# Shaping an antibody Fv against a mannitol enzyme IIA component

A surface that mixes oily side chains with acidic ones poses a chemical problem: a binder has to cover the former without cutting the latter off from water or a polar partner. This site on the mannitol-specific phosphotransferase enzyme IIA component of *Mycoplasma pneumoniae* spreads that mixture across helices and loops.

Target sequence: MKLLKNNIYINVYLKNKQEIFEFVFKKFKEDGAVLDSFLPAIVERDKAASVAIGNYLFLPHPVYDEIANIQKEKMVFIGLKDVINIDGQPIKFICGLALKGEHQMDALQSLAIAFSDPEEVEKLVKDKDLTQDKVLEFLAKHN

Starting Fv: VH: QVQLVQSGAEVKKPGASVKVSCKAFGYTFKFDLIHWVRQAPGQGLEWVGWILIRRGAANYAQKFQGRVTMTRDTSISTAYMELSRLRSDDTAVYYCARTLFLEFEFDIWGQGTMVTVSS VL: DIQMTQSPSSVSASVGDRVTIACRASESISKNLNWYQQRPGKAPQLLIYAATKLDSGVPSRFSGSGSGTDFTLTINSLQPEDFATYYCQQANIYTQTFGGGTKLEIK

Co-folded model of the target and the binder:
Amino acid sequence: MKLLKNNIYINVYLKNKQEIFEFVFKKFKEDGAVLDSFLPAIVERDKAASVAIGNYLFLPHPVYDEIANIQKEKMVFIGLKDVINIDGQPIKFICGLALKGEHQMDALQSLAIAFSDPEEVEKLVKDKDLTQDKVLEFLAKHN
Amino acid sequence: QVQLVQSGAEVKKPGASVKVSCKAFGYTFKFDLIHWVRQAPGQGLEWVGWILIRRGAANYAQKFQGRVTMTRDTSISTAYMELSRLRSDDTAVYYCARTLFLEFEFDIWGQGTMVTVSS
Amino acid sequence: DIQMTQSPSSVSASVGDRVTIACRASESISKNLNWYQQRPGKAPQLLIYAATKLDSGVPSRFSGSGSGTDFTLTINSLQPEDFATYYCQQANIYTQTFGGGTKLEIK
């Protein structure tokens, strides 16, 4: 899983699902990574089955074979300022994926494994001194 | 053409272990989840756990923690479930079933494996 | 642990009837709910995923609804092949739970 440090945003204030999708889209659009159709694609994917997967993690991504709106592969990681409620789940972390096919599946599985220990996730949620490096260390410890 | 084929029926005594296999055909055995679900005679479906084929990571229902191990061998496209310290109430048909991770485009079930635990 | 409560446990109905089966989650699962049909002696088959989406080849007389904690499977105009047991399932990636099942019997 290759998440660049400069695509990690900490202490971001976002209050709901729509703001999250728009933030993720904006970051990818600014980098030329996606077409405008990426935003409705991630919205429609979440409507099919919530991308709030438990353990404070929200994973905006398109359907795995819908790759035409991705021009270059990128990931964005967001640590929210505050825990918010999305689809009945507490959310603190977002990882947006503009990845194609097997790369998307690999990243989704790696993120799920990284967030699989509720106690370790709670430590990350409560860390008032969270940094980009700490996020990278957390994500790397299982691969 | 896509299918999951399970190993044959098993008869075991209490305290023994059983290992059920689930072999995949007709697709690339790489990014899927393999679930294990059991059904006691005349009863409903009970989720045992799943394994991520690529990573080998598994999650088990709380009821089975400490008694179940799920593994896979990607070289022969096969997933395994081993249940230890068997009791008579473990008598059930054990199914394997496949999904794509976070996607529900394809859902395939094995034919089931009867495991009978009797004294 | 998310518990799934399914009701009724059985229902008797005639060909042509409309049947509604309920499923309740102990906490919100959004639309992460599947419905399965199991005929006697057979493995279960996926019927509906994501609460409302029909699997390929499933007749349009089947429909799913709901979000959050309360979900419904509806069968309009029952056919002979619809007499089976139906299960709901929450599909959270870390833990998964089935409802107790609803046996649909011919009256």

HC and LC mark the binder's heavy and light chains, each numbered sequentially rather than by an antibody scheme. All structures are modeled, and every verdict on binding is a prediction, not a measurement. Each candidate is compared with its parent, the best design so far.

## HC E105K

HC E105K is predicted to bind about as well as the parent. Neither side chain makes steady target contact from this CDR-H3 position, which may be why reversing the charge matters little. Glutamate stays.

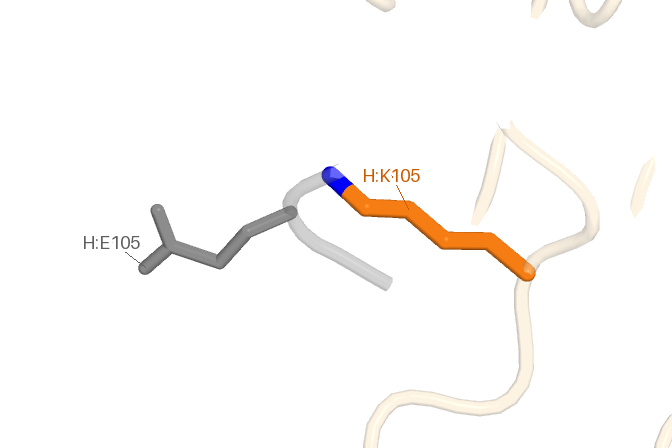
HC E105K, with the old side chain gray and the new one orange; target residues, blue in close-ups, are too distant to appear. The close-ups each come from a single predicted structure, whose polar contacts are dashed; only those that persist from model to model count as bonds in the text.

## HC R55Y and LC N32Y

After HC R55Y and LC N32Y, expected affinity is level with the parent's. The HC tyrosine trades a hydrogen bond to target S110 for bonds to target D106. The LC tyrosine extends a single backbone bond with target S50 into contacts with target S50, D87 and Q89. The extra contacts bring no evident advantage, and neither substitution is kept.

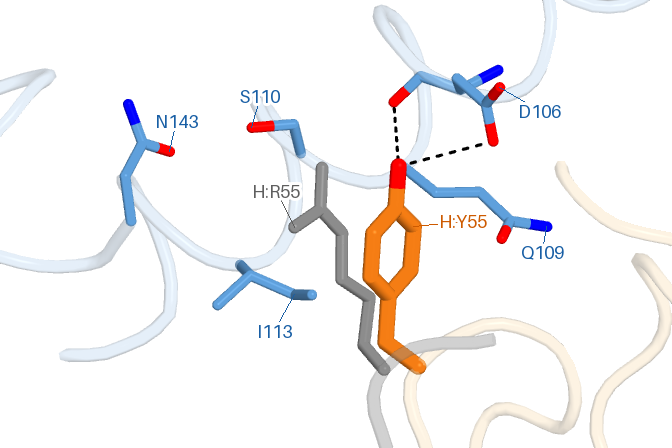
HC R55Y beside target D106, Q109, S110 and I113.

## HC R55K and LC I93L

The HC R55K, LC I93L variant shows greatly improved predicted binding and becomes the parent. In CDR-H2, lysine retains arginine's contacts with target S110 and I113 while also lying against target D106 and Q109. In CDR-L3, leucine preserves the packing against target I53, and their backbones now share a hydrogen bond.

Moving the side-chain branch away from the backbone may let CDR-L3 settle closer, and lysine's slimmer tip may suit the helix. Neither substitution is tested alone.

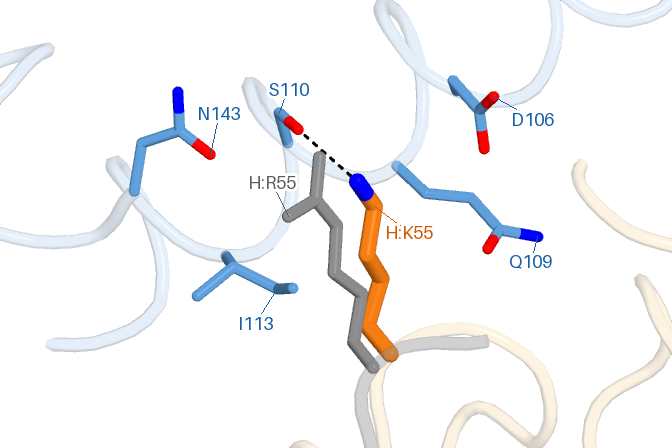
HC R55K among target D106, Q109, S110 and I113.

## HC F31H and LC Y94F

With HC F31H and LC Y94F, modeled binding looks neither better nor worse. Histidine stays against target M105 and hydrogen-bonds to target E102, which loses its salt bridge to HC K30. LC F94 keeps tyrosine's broad packing but lacks the hydroxyl to bond with the backbone of target A112. The parent stands.

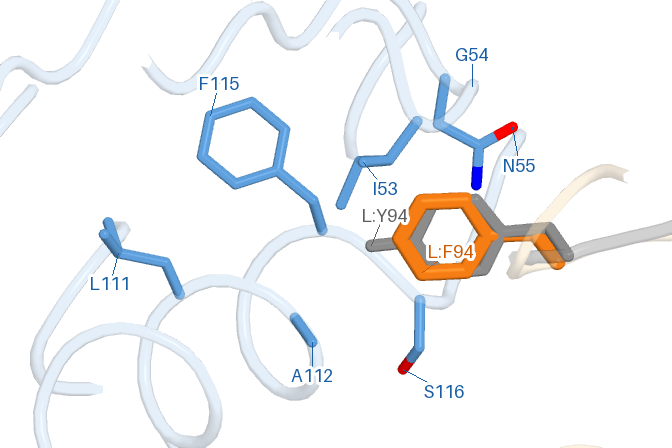
LC Y94F with target I53, G54, A112 and F115.

## HC K30T and HC F31H

The prediction flags HC K30T with HC F31H as probably indistinguishable from the parent. Threonine gives up the salt bridge to target E102 and only grazes target Q109. Histidine rests against target Y64 and M105, where phenylalanine meets target E102 and M105. This CDR-H1 salt bridge seems dispensable, but the pair is not adopted.

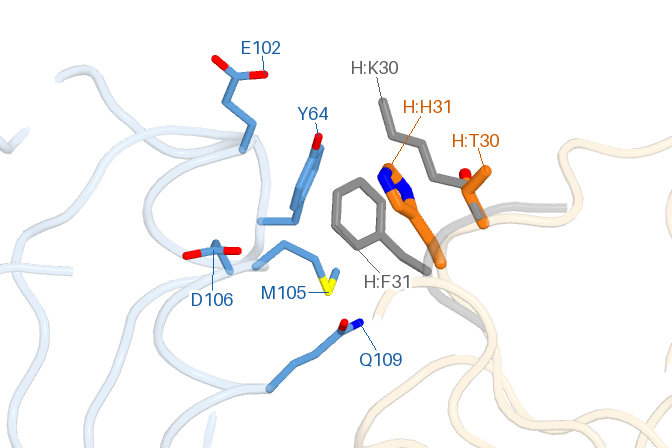
HC K30T and HC F31H near target Y64, E102, M105 and Q109.

## HC K55R and LC Y94F

After HC K55R and LC Y94F, the binder is expected to lose affinity, so the parent stays. Arginine reaches target N143 but gives up lysine's packing against target D106 and Q109. Phenylalanine again drops the hydrogen bond to target A112. Either loss, or their combination, could be responsible.

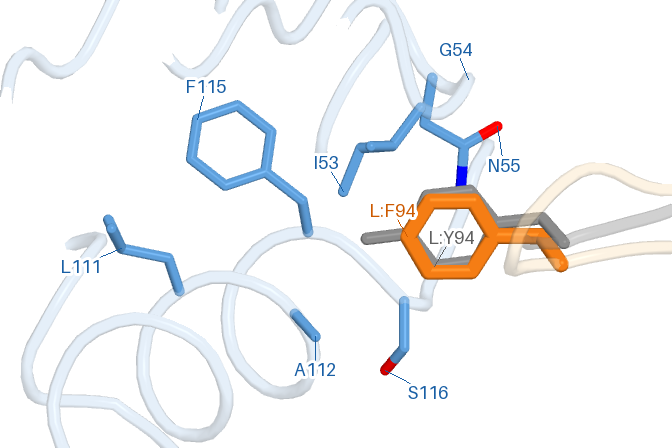
LC Y94F beside target I53, N55, A112 and S116.

## LC A91G

The LC A91G variant shows improved binding in the model and is carried forward. Neither alanine nor glycine steadily touches the target, but neighboring LC N92 gains packing against target G54. Glycine allows backbone angles that other residues disfavor, so the benefit plausibly comes from a small adjustment of CDR-L3.

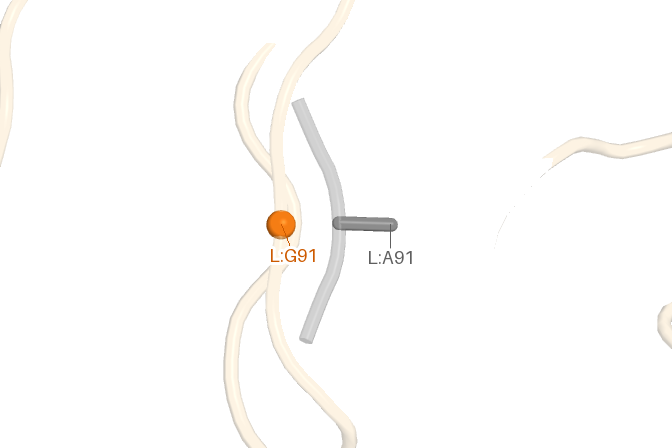
LC A91G, with no target residue close enough to draw.

## HC E105R

HC E105R looks like neither a stronger nor a weaker binder in the prediction. Arginine, like glutamate, finds no steady partner. Elsewhere, HC L102 gains a backbone hydrogen bond to target R45, while HC R54 loses its salt bridge to target E102. Glutamate is retained.

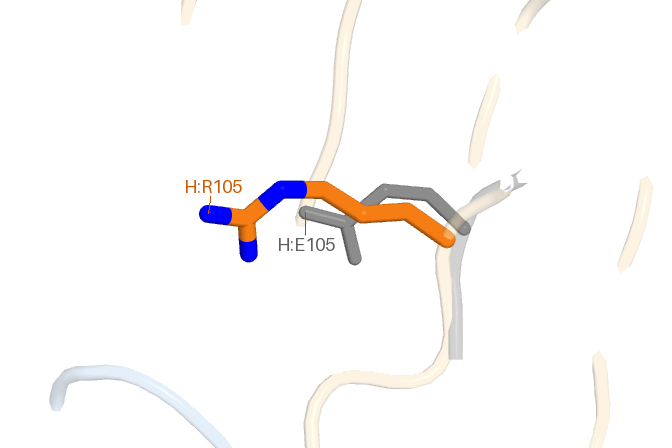
HC E105R, with no target residue in drawing range.

## LC Y94I

LC Y94I is flagged as a much looser binder in the model and is discarded. Tyrosine spans target I53, G54 and N55 in a loop and target A112, F115 and S116 in a helix. Isoleucine keeps only target G54 and N55. Since phenylalanine preserves the whole span, the aromatic ring probably supplies a reach and flat surface that a short, branched side chain cannot.

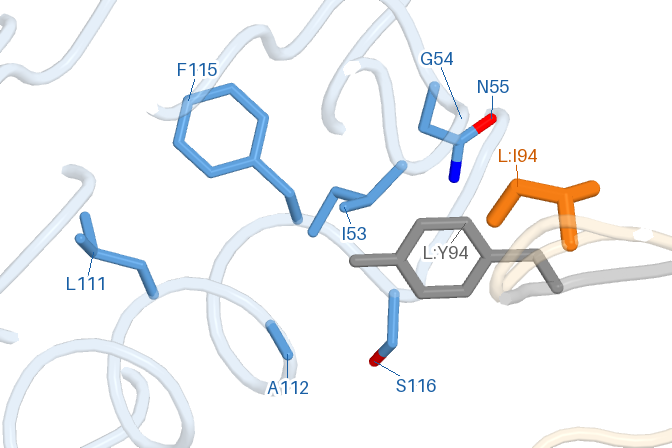
LC Y94I with target I53, G54, N55, A112, F115 and S116.

## HC K30H and HC F31A

After HC K30H and HC F31A, computed affinity is on par with the parent's, and neither is kept. Histidine loses the salt bridge to target E102. Alanine sheds the packing against target E102 and M105 but keeps the backbone bond to target Q109. HC R54 picks up contact with target M105 and Q109, perhaps compensating.

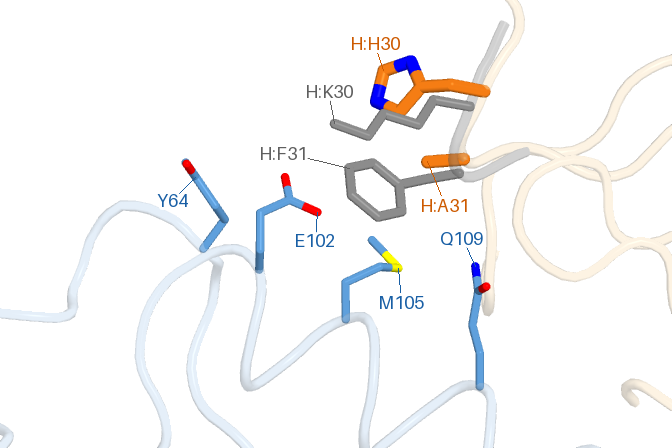
HC K30H and HC F31A near target E102, M105 and Q109.

## HC R54K and HC K55R

The HC R54K, HC K55R variant shows essentially unchanged predicted binding. HC K54 pairs with target D106 alone, where arginine also reaches target E102. HC R55 holds target S110 and I113 but loses lysine's other packing. Both positions remain positive, which may soften the exchange. The parent stays.

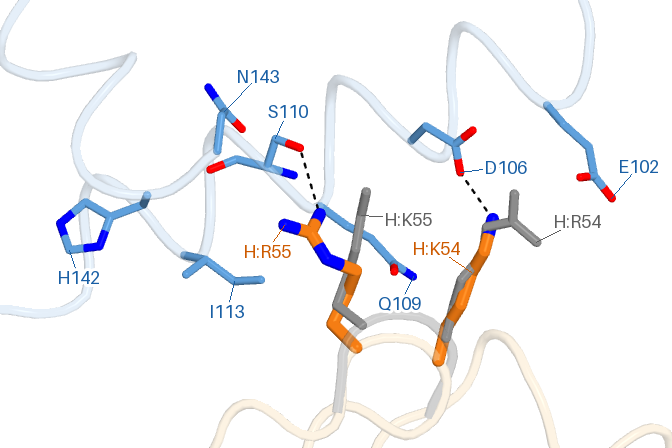
HC R54K and HC K55R facing target E102, D106, S110 and I113.

## HC F31N and HC R54K

HC F31N with HC R54K looks like a slightly better binder in the model, and both are carried forward. Asparagine keeps only the packing against target M105. Lysine retains the salt bridge to target E102, loses the one to target D106 and leans on target Q109. LC N32 also gains a bond to the backbone of target D87. These mixed changes do not clearly explain the small gain.

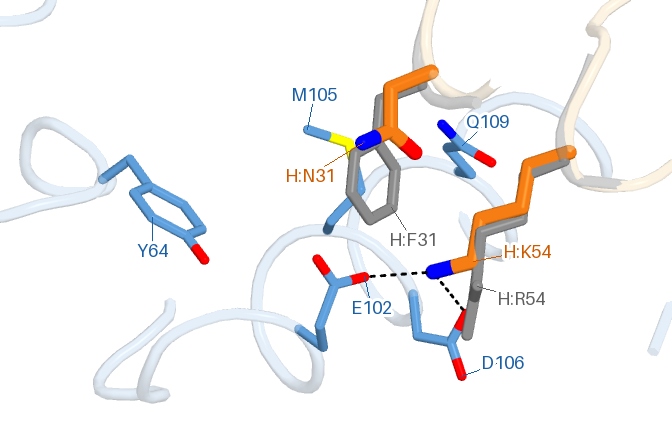
HC F31N and HC R54K beside target E102, M105, D106 and Q109.

## HC N31Y and HC K54G

The prediction marks HC N31Y with HC K54G as probably looser than the parent, so both are dropped. Tyrosine touches target M105 just as asparagine does. Glycine forfeits the salt bridge to target E102 and scarcely reaches target Q109. Given the variety tolerated at HC 31, the missing lysine is the likelier cause, though it is not isolated.

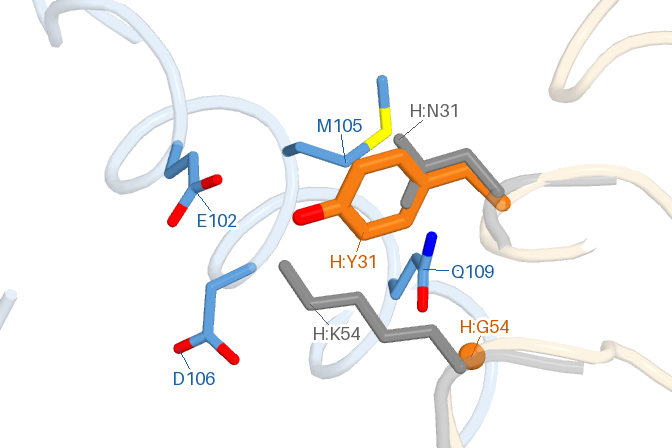
HC N31Y and HC K54G with target E102, M105 and Q109.

## HC K55R and LC Y94F on the current parent

After HC K55R and LC Y94F, expected affinity this time matches the parent's, and the pair is not kept. Arginine replaces lysine's salt bridge to target D106 with a bond to that residue's backbone, and phenylalanine again loses the bond to target A112. Arginine now keeps the packing against target Q109, which may help explain why the same pair costs less here.

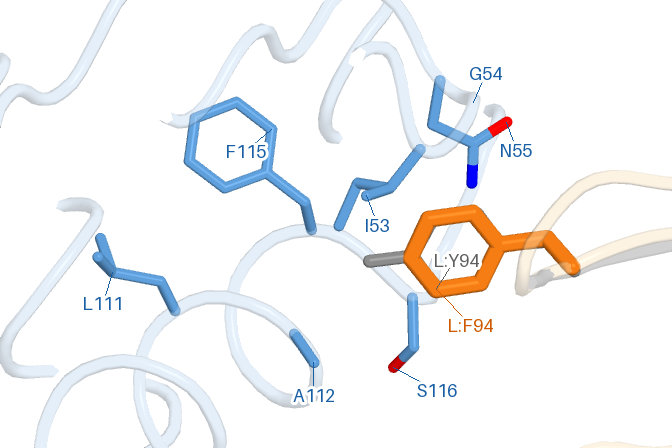
LC Y94F among target I53, G54, A112 and F115.

## HC K54R and HC F104N

The HC K54R, HC F104N variant shows no real change in computed binding. Arginine bridges both target E102 and D106, but HC K55 loses its own salt bridge to the latter. Asparagine gives up phenylalanine's contact with target I53. Gains and losses may cancel, and the parent stands.

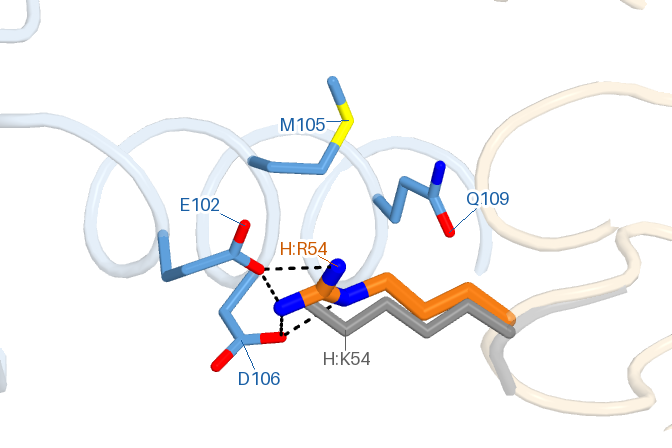
HC K54R beside target E102, M105, D106 and Q109.

## HC K54M and HC F104N

HC K54M with HC F104N looks neither better nor worse in the prediction and is not adopted. Methionine loses the salt bridge to target E102 but lies along target M105, D106 and Q109, while asparagine again leaves target I53. Packing at HC 54 may therefore be able to stand in for charge.

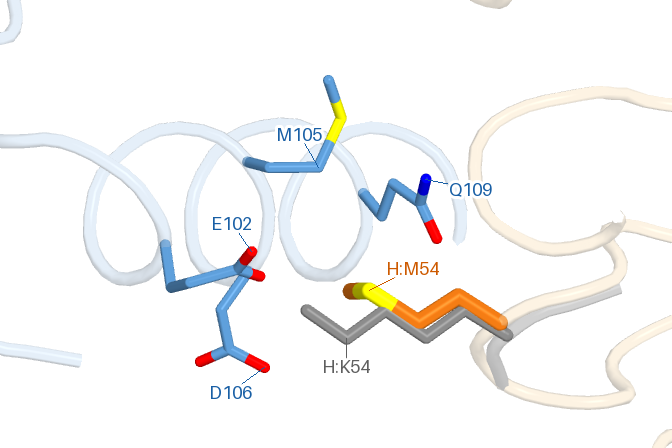
HC K54M beside target E102, M105, D106 and Q109.

## The resulting design

The best design carries HC F31N, R54K and R55K with LC A91G and I93L. It is predicted to bind far better than the starting Fv, and its interface is modeled with confidence.

Final Fv: VH: QVQLVQSGAEVKKPGASVKVSCKAFGYTFKNDLIHWVRQAPGQGLEWVGWILIKKGAANYAQKFQGRVTMTRDTSISTAYMELSRLRSDDTAVYYCARTLFLEFEFDIWGQGTMVTVSS VL: DIQMTQSPSSVSASVGDRVTIACRASESISKNLNWYQQRPGKAPQLLIYAATKLDSGVPSRFSGSGSGTDFTLTINSLQPEDFATYYCQQGNLYTQTFGGGTKLEIK

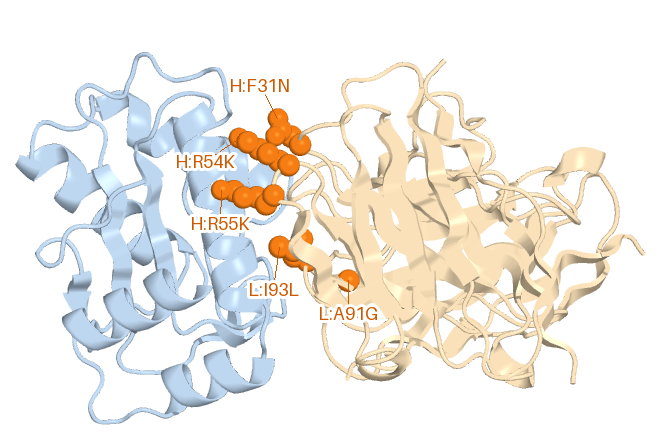
The final complex, with the target pale blue, the binder pale orange and side chains that differ from the start as orange spheres.

## What this target wants

The predictions favor a CDR-L3 fitted closely to the target loop around I53: glycine at LC 91, leucine at LC 93 and an aromatic ring at LC 94 reaching across to the helix. Tyrosine is the safer ring, since phenylalanine appears only in pairs that tie or lose.

Along the helix, they favor long side chains at HC 54 and 55 near target E102, D106 and Q109. The best design has lysine at both, though arginine and methionine appear tolerated at HC 54. HC L52, F101 and L102 provide hydrophobic packing but are never varied.

HC 30 and 31 accept several replacements, and a positive charge at HC 105 brings no predicted gain. The predictions argue most strongly against isoleucine at LC 94 and, less certainly, against glycine at HC 54.